Antibody variants against a Flavobacterium HTH-like domain-containing protein

The target is an HTH-like domain-containing protein from Flavobacterium, or possibly one domain of it.

Target sequence: MSIAELGVILSDMYNNSPKEDAALMIRLFGIRYAAEIKKDNYSNEEIMKASGISNLYLNELSKGLKLSEYVSPKQL

The binder is an antibody Fv, starting from: VH: QVQLQQSGPRLVRPSQTLSLTCAISGDSINTLRHLWSWIRQSPSRGLEWLGRTLSYPTITNDYAVSVKSRITVNPDTSRNQFTLQLNSVTPEDTALYYCARYDNQVGKFDIWGQGTLVTVSS VL: QSALTQPASVSGSPGQSITISCTGTSSEVKDLDGVSWYQQHPDKAPKVLLYEVSKRASGVSSRFSGSKSGNTASLTISGLQAEDQADYHCSSDLDKKHVVFGGGTKLTVL

Here is the predicted structure of the unmutated complex.
Amino acid sequence: MSIAELGVILSDMYNNSPKEDAALMIRLFGIRYAAEIKKDNYSNEEIMKASGISNLYLNELSKGLKLSEYVSPKQL
Amino acid sequence: QVQLQQSGPRLVRPSQTLSLTCAISGDSINTLRHLWSWIRQSPSRGLEWLGRTLSYPTITNDYAVSVKSRITVNPDTSRNQFTLQLNSVTPEDTALYYCARYDNQVGKFDIWGQGTLVTVSS
Amino acid sequence: QSALTQPASVSGSPGQSITISCTGTSSEVKDLDGVSWYQQHPDKAPKVLLYEVSKRASGVSSRFSGSKSGNTASLTISGLQAEDQADYHCSSDLDKKHVVFGGGTKLTVL
């Protein structure tokens, strides 16, 4: 999966959520796509840039990637 | 060079709908980085953010609480423009209306339209 | 009133430094890490000066600087010049999906 495709997915999850869940969707993205991100060795900064979301939320992506070591997302 | 060109009527009667258009040149409305915004200015309230649209990959809109019941922002990707509709206007909606591009990555309104003074009067 | 409070007016003489404050007054304003500042001359659209507290937009003089402490952001203009006479607005993210502006500050250069 390309960095551009990951960026679109992250943007969509964040912007289509209720405002109170928006930051949590960044964490959920990190949990759900951790394998794809690690496979191509994308940095958190590259993913945030591709998404167009504010750099101030970089820590939320980092938290999601860390959480992926302990949790799995619900099946869609 | 990116430019925002505003158009629309300058006089609107009370209880009618205020409609303005912002045409984008030199950039695409279909971007993940930029949010396309409406802002108004009056002597009594200063600059007032009204709302925004993100048109890509799907339409996502956010509106100021103060106008949320009356406002719609519509992107038109085929014409590379976006509109403001504000329903049920009163004289308190008299203002100088701007469209603006918001760089969501760094948090700034970096491109502004020329402004449209809209008067709501009977 | 706005969730961001600015003084209505400030004044200074050429060559002096002045500071314009922008204070979060609502629980909805969590911090000011994303604050931006705009200069507006009469009959013109606002122009961005600073973003992310202290970063200058392209072409903006180093005489303009920004800082924050607690729930207050500050714009400082050093070496005040006649052309600095304008309105100044701060803006911040309210809740990650909404943006708010301060009430604006009229700077007079005497």

The site spans two stretches of target helix and loop, G7 to A23 and M48 to Y57. Binder residues carry H: for the heavy chain or L: for the light, numbered sequentially along each chain, and target residues have no prefix. All structures and binding effects here are predictions, not experimental findings. Each variant is made from and compared with the incumbent, the best design so far.

Q: In CDR-H3, H:Q105 hydrogen-bonds to the backbone of M48, I53 and N55 and rests against G52. What does H:Q105N do?

A: Computed binding goes down, and the start remains the incumbent. The model cannot place this variant reliably, but the shorter amide may fail to reach the target backbone.

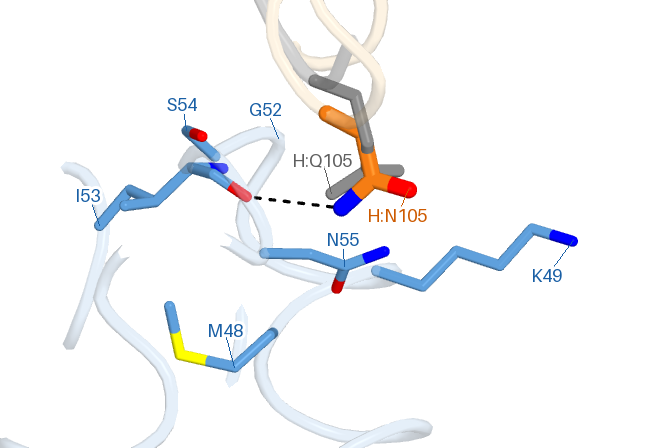
H:Q105N is shown near M48, I53 and N55, with the old side chain gray, the new one orange and target residues blue. The close-ups each come from a single predicted structure, whose polar contacts are dashed; the text goes by what most predictions agree on, which may be fewer bonds.

Q: H:G107, in the same loop, has no consistent target contact. How does H:G107D fare?

A: The predicted effect is positive, and this variant becomes the incumbent. Aspartate hydrogen-bonds to S54, which probably outweighs the loss of the bond from H:Q105 to I53.

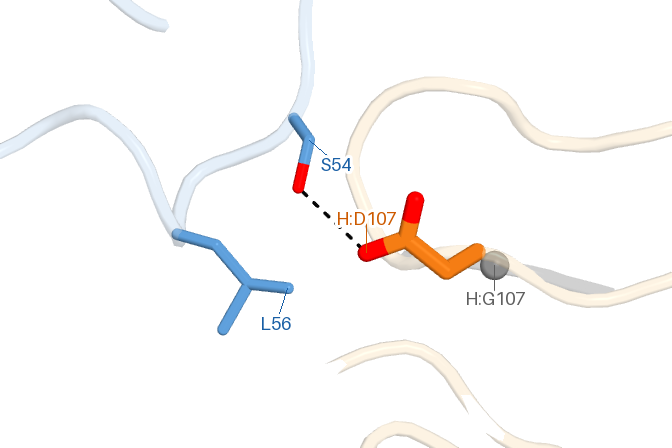
H:G107D is shown with S54 and L56.

Q: H:N104 pairs backbone to backbone with S54, while H:Q105 contacts M48, G52 and N55. What follows from H:N104L with H:Q105K?

A: The pair is strongly disfavored by the calculation and is dropped. No reliable pose emerges. Replacing both amides may disturb the fit against the target backbone, but neither edit can be blamed alone.

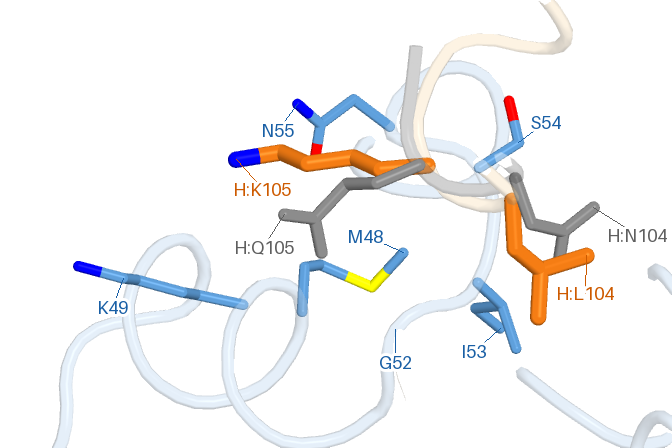
H:N104L and H:Q105K are laid onto the earlier pose near M48, G52, S54 and N55.

Q: H:L32 in CDR-H1 lies against V8, S11 and S51. Does H:L32I matter here?

A: Computed binding is about the same, so the incumbent stays. Isoleucine meets the same three residues, suggesting that either hydrophobic shape fits in this background.

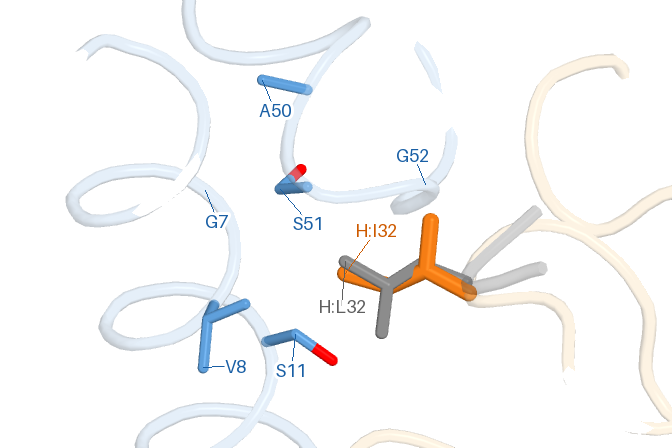
H:L32I is shown with V8, S11 and S51.

Q: L:D93 in CDR-L3 forms a salt bridge with K19. What happens with L:D93P?

A: The predicted effect is neutral, and the variant is set aside. Proline gives up the bridge, but new contacts elsewhere, including H:L54 and H:T60 against N15, may compensate.

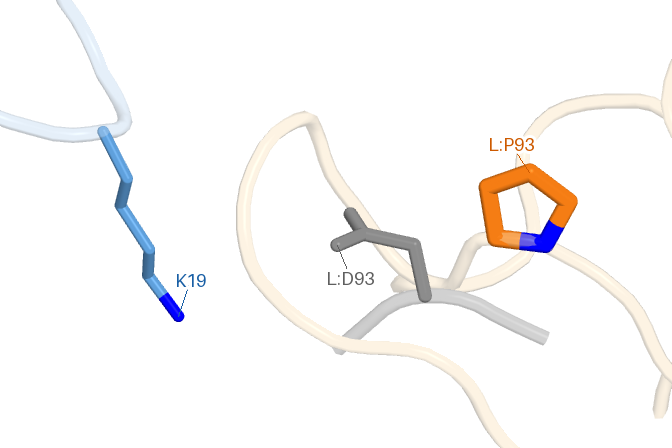
L:D93P is shown with K19.

Q: L:K96 hydrogen-bonds to Y14 and S17 and lies against K19 and A22. What if L:K96Q accompanies L:D93P, which replaces the aspartate bridging to K19?

A: The variant is expected to be a stronger binder, and both edits are kept. Glutamine bonds to the backbone of A22 and A23 and meets Y57, while proline grazes L56. Since proline alone was neutral, glutamine probably supplies the gain, perhaps partly by removing a positive charge beside K19.

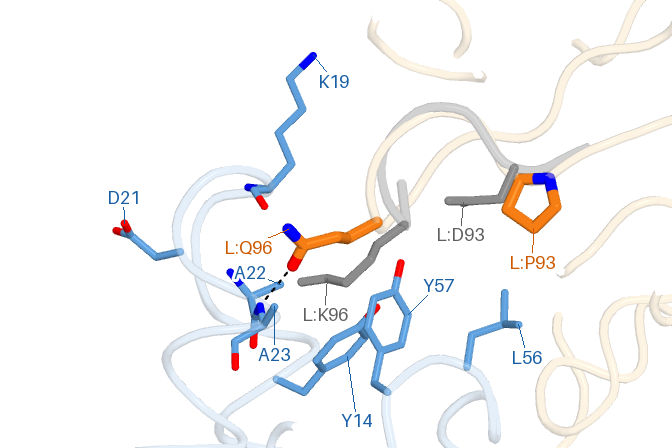
L:K96Q and L:D93P are shown near K19, A22, A23 and Y57, with the old binder laid onto the new pose.

Q: L:K97 hydrogen-bonds to the backbone of Y14, N15 and S17 and leans on K19. What is the effect of L:K97T?

A: Computed binding falls, so lysine stays. Threonine only brushes Y14 and N15, and appears too short to reach the backbone carbonyls.

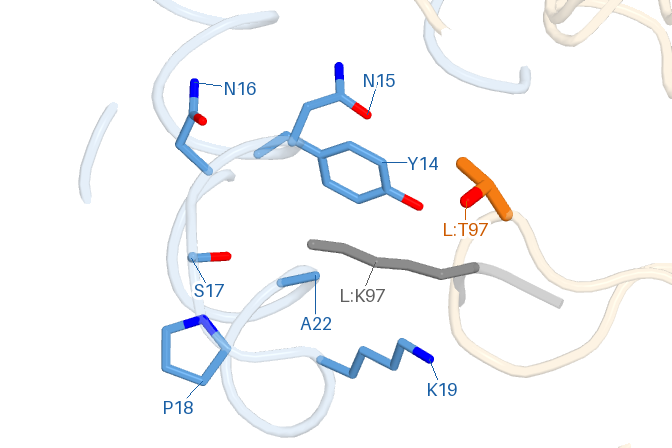
L:K97T is shown with Y14, N15, S17 and K19.

Q: L:D33 in CDR-L1 grazes L56, and L:Q96 contacts Y14, A22, A23 and Y57. How do L:D33E and L:Q96H fare together?

A: The calculation favors them, and both carry forward. Histidine bonds to Y14 and S17 and nestles among Y14, K19, A22 and Y57, while glutamate still only grazes L56. L:E28 also gains a salt bridge to K19. A ring may suit this tyrosine-lined patch, though the two edits are not separated.

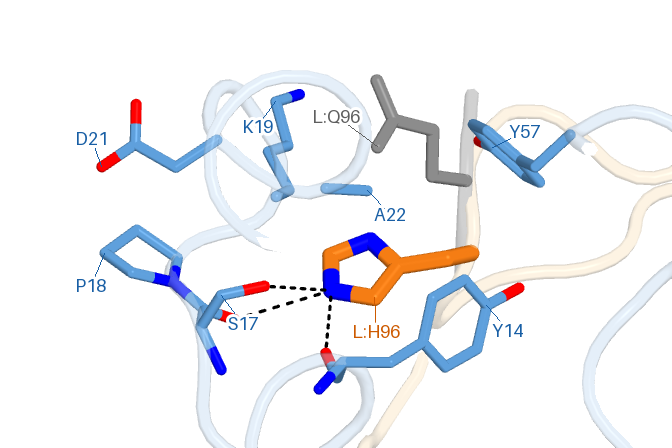
L:Q96H is shown with Y14, S17, K19, A22 and Y57.

Q: L:G34 in CDR-L1 makes marginal contact with L56. What does L:G34L bring?

A: The predicted effect is negative, and glycine stays. Leucine does settle against L56, but H:T60 loses contact with N15 and L:H96 with Y57. The added bulk may shift the rest of the interface.

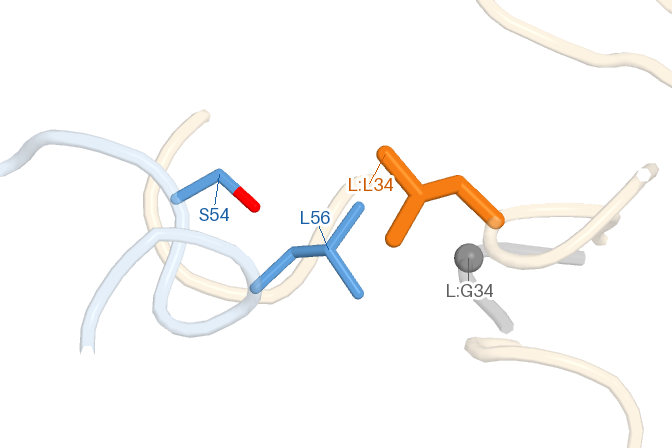
L:G34L is shown with S54 and L56.

Q: H:T58 in CDR-H2 lightly touches D12 and N16. How does H:T58D compare?

A: It is less likely to bind, by the model, and is dropped. The new carboxylate sits close to D12, making charge repulsion the likely cause.

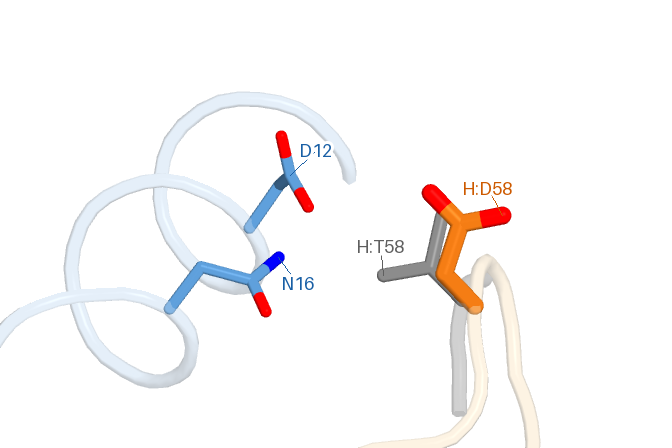
H:T58D is shown with D12 and N16.

Q: H:L32 now contacts V8 and S51. What does H:L32I do in this incumbent?

A: Computed binding goes up, and the edit is kept. Isoleucine reaches S11 as well, as does H:P57. Leucine still touched S11 when this edit was neutral, so the benefit may lie in restoring that contact.

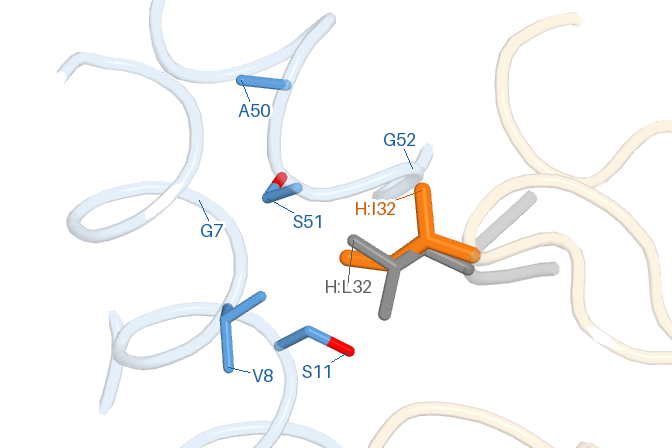
H:L32I is shown among V8, S11 and S51.

Q: H:T60 in CDR-H2 rests against N15. What comes of H:T60R?

A: The variant is expected to be a weaker binder, so threonine stays. Arginine hydrogen-bonds to N16, but H:P57 loses S11 and H:T58 loses a bond to D12. The long side chain may unsettle its loop.

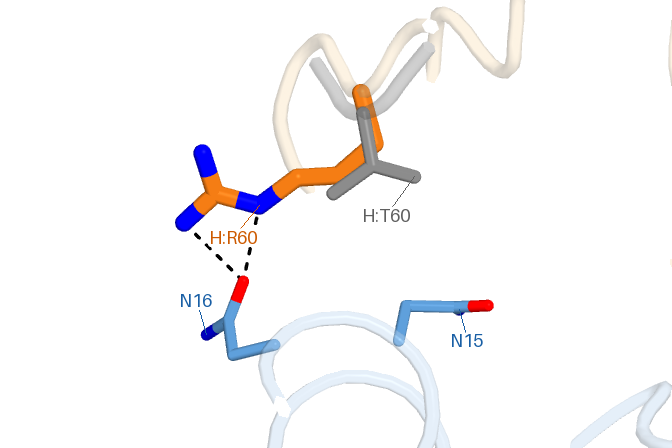
H:T60R is shown with N15 and N16.

Q: H:D107 hydrogen-bonds to S54. Does H:D107E change the prediction?

A: The edit is disfavored by the calculation and is not kept. Glutamate retains the bond and adds contact with L56, while H:N104 loses its bond to G52. With gains as well as losses, the contacts do not clearly explain the result.

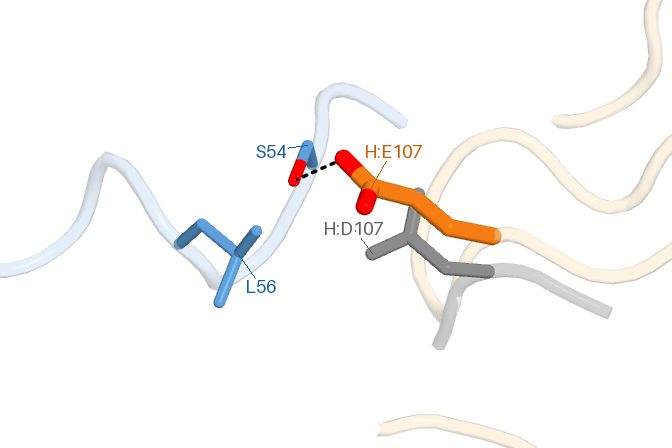
H:D107E is shown with S54 and L56.

Q: In CDR-H2, H:P57 sits against V8, S11 and D12, and H:T60 against N15. What about H:P57Y with H:T60S?

A: Computed binding drops sharply, and the incumbent stands. Tyrosine hydrogen-bonds to S11 and D12, but serine hardly reaches N15, H:I32 loses V8 and S11, and H:T58 loses its bond to D12. Disrupted packing is a plausible cause, with each edit's share unknown.

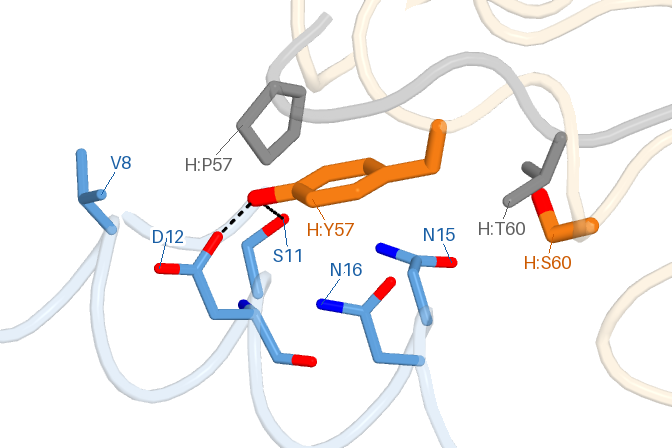
H:P57Y and H:T60S are shown near V8, S11, D12 and N15, with the old binder laid onto the new pose.

Q: L:H96 now bonds to Y14 and contacts A22, A23 and Y57. How does L:H96E fare?

A: The model sees little difference, and histidine stays. Glutamate still lies against Y14, A22 and Y57, which suggests that a ring is not essential.

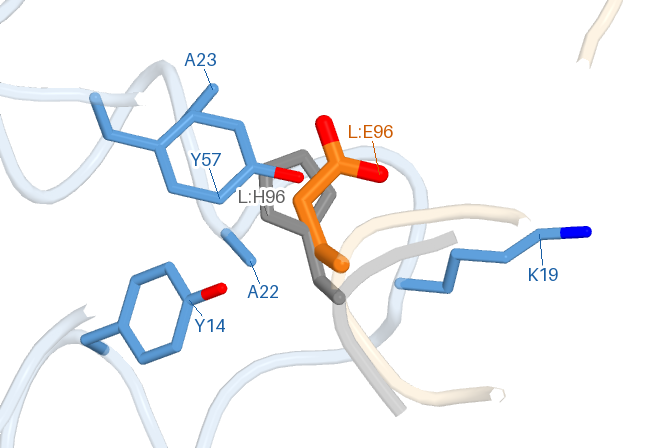
L:H96E is shown with Y14, A22, A23 and Y57.

Q: L:K97 bonds to the backbone of N15 and S17 and touches K19. What does L:K97R do?

A: Predicted binding holds about level, and lysine remains. Arginine bonds to the backbone of Y14 and S17, so either long, positive donor seems able to serve.

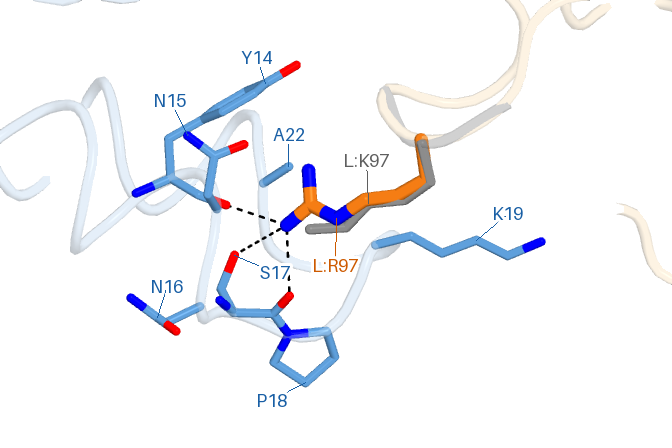
L:K97R is shown with Y14, N15, S17 and K19.

Q: H:I32 contacts V8, S11 and S51, and L:D95 in CDR-L3 forms a salt bridge with K19. What results from H:I32L with L:D95N?

A: The predicted effect is strongly negative, and neither edit is kept. Leucine loses S11, and asparagine loses the bridge and only skims Y57. H:I32L undoes an earlier gain, but the larger drop here suggests that losing the charge also costs something.

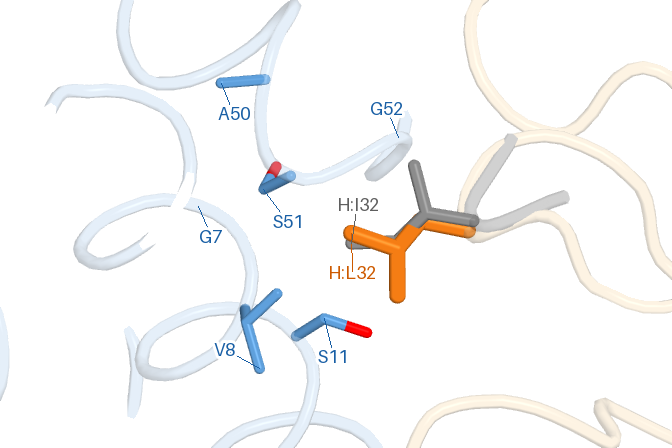
H:I32L is shown with V8, S11 and S51.

Q: L:P93 just brushes L56. What is the effect of L:P93N?

A: The variant is less likely to bind, by the model, so proline stays. Asparagine makes no lasting target contact. The contacts explain little, though proline may help hold the shape of CDR-L3 in this background.

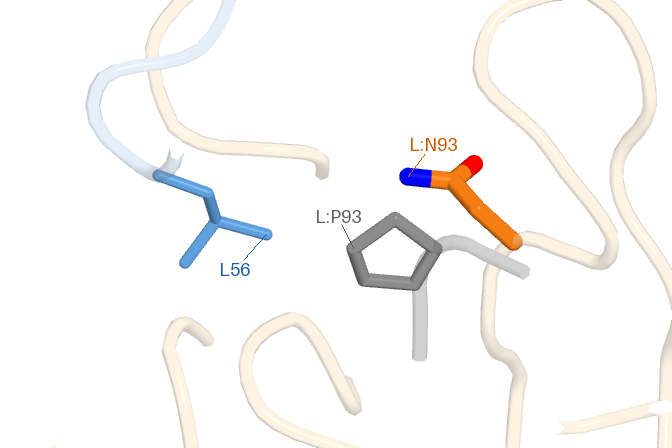
L:P93N is shown with L56.

The best design overall carries H:L32I, H:G107D, L:D33E, L:D93P and L:K96H. It is expected to be a far stronger binder than the start, and its interface is modelled with confidence.

Final sequence: VH: QVQLQQSGPRLVRPSQTLSLTCAISGDSINTIRHLWSWIRQSPSRGLEWLGRTLSYPTITNDYAVSVKSRITVNPDTSRNQFTLQLNSVTPEDTALYYCARYDNQVDKFDIWGQGTLVTVSS VL: QSALTQPASVSGSPGQSITISCTGTSSEVKDLEGVSWYQQHPDKAPKVLLYEVSKRASGVSSRFSGSKSGNTASLTISGLQAEDQADYHCSSPLDHKHVVFGGGTKLTVL

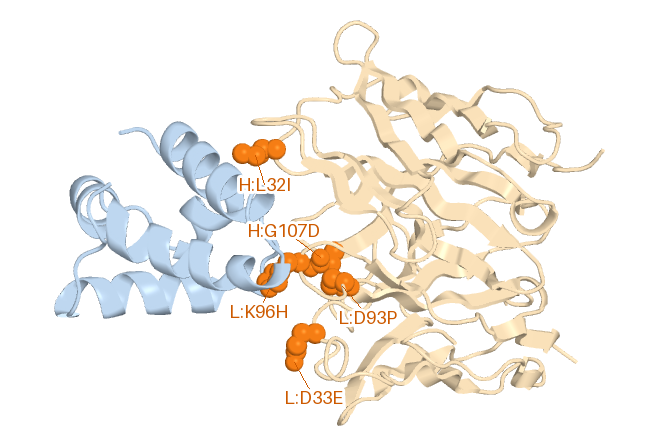
The final complex is shown with the target pale blue, the binder pale orange and side chains that differ from the start as orange spheres.

Along the target loop from G52 to N55, the predictions favor polar CDR-H3 residues of particular lengths: glutamine at H:105 and aspartate at H:107, with H:N104 bonding to the backbone beside them. Against the helix from V8 to N15, they favor compact packing by H:I32, H:P57 and H:T60, with a neutral hydrogen-bonding residue at H:58 facing D12.

Around Y14, K19 and Y57, they favor an acid at L:95, lysine or arginine at L:97, and histidine or glutamate at L:96, with proline at L:93. They argue against an acid beside D12, shorter side chains at H:105 or L:97, and extra bulk at L:34, H:60 or H:107 beyond that of the final design, even when it adds a local contact.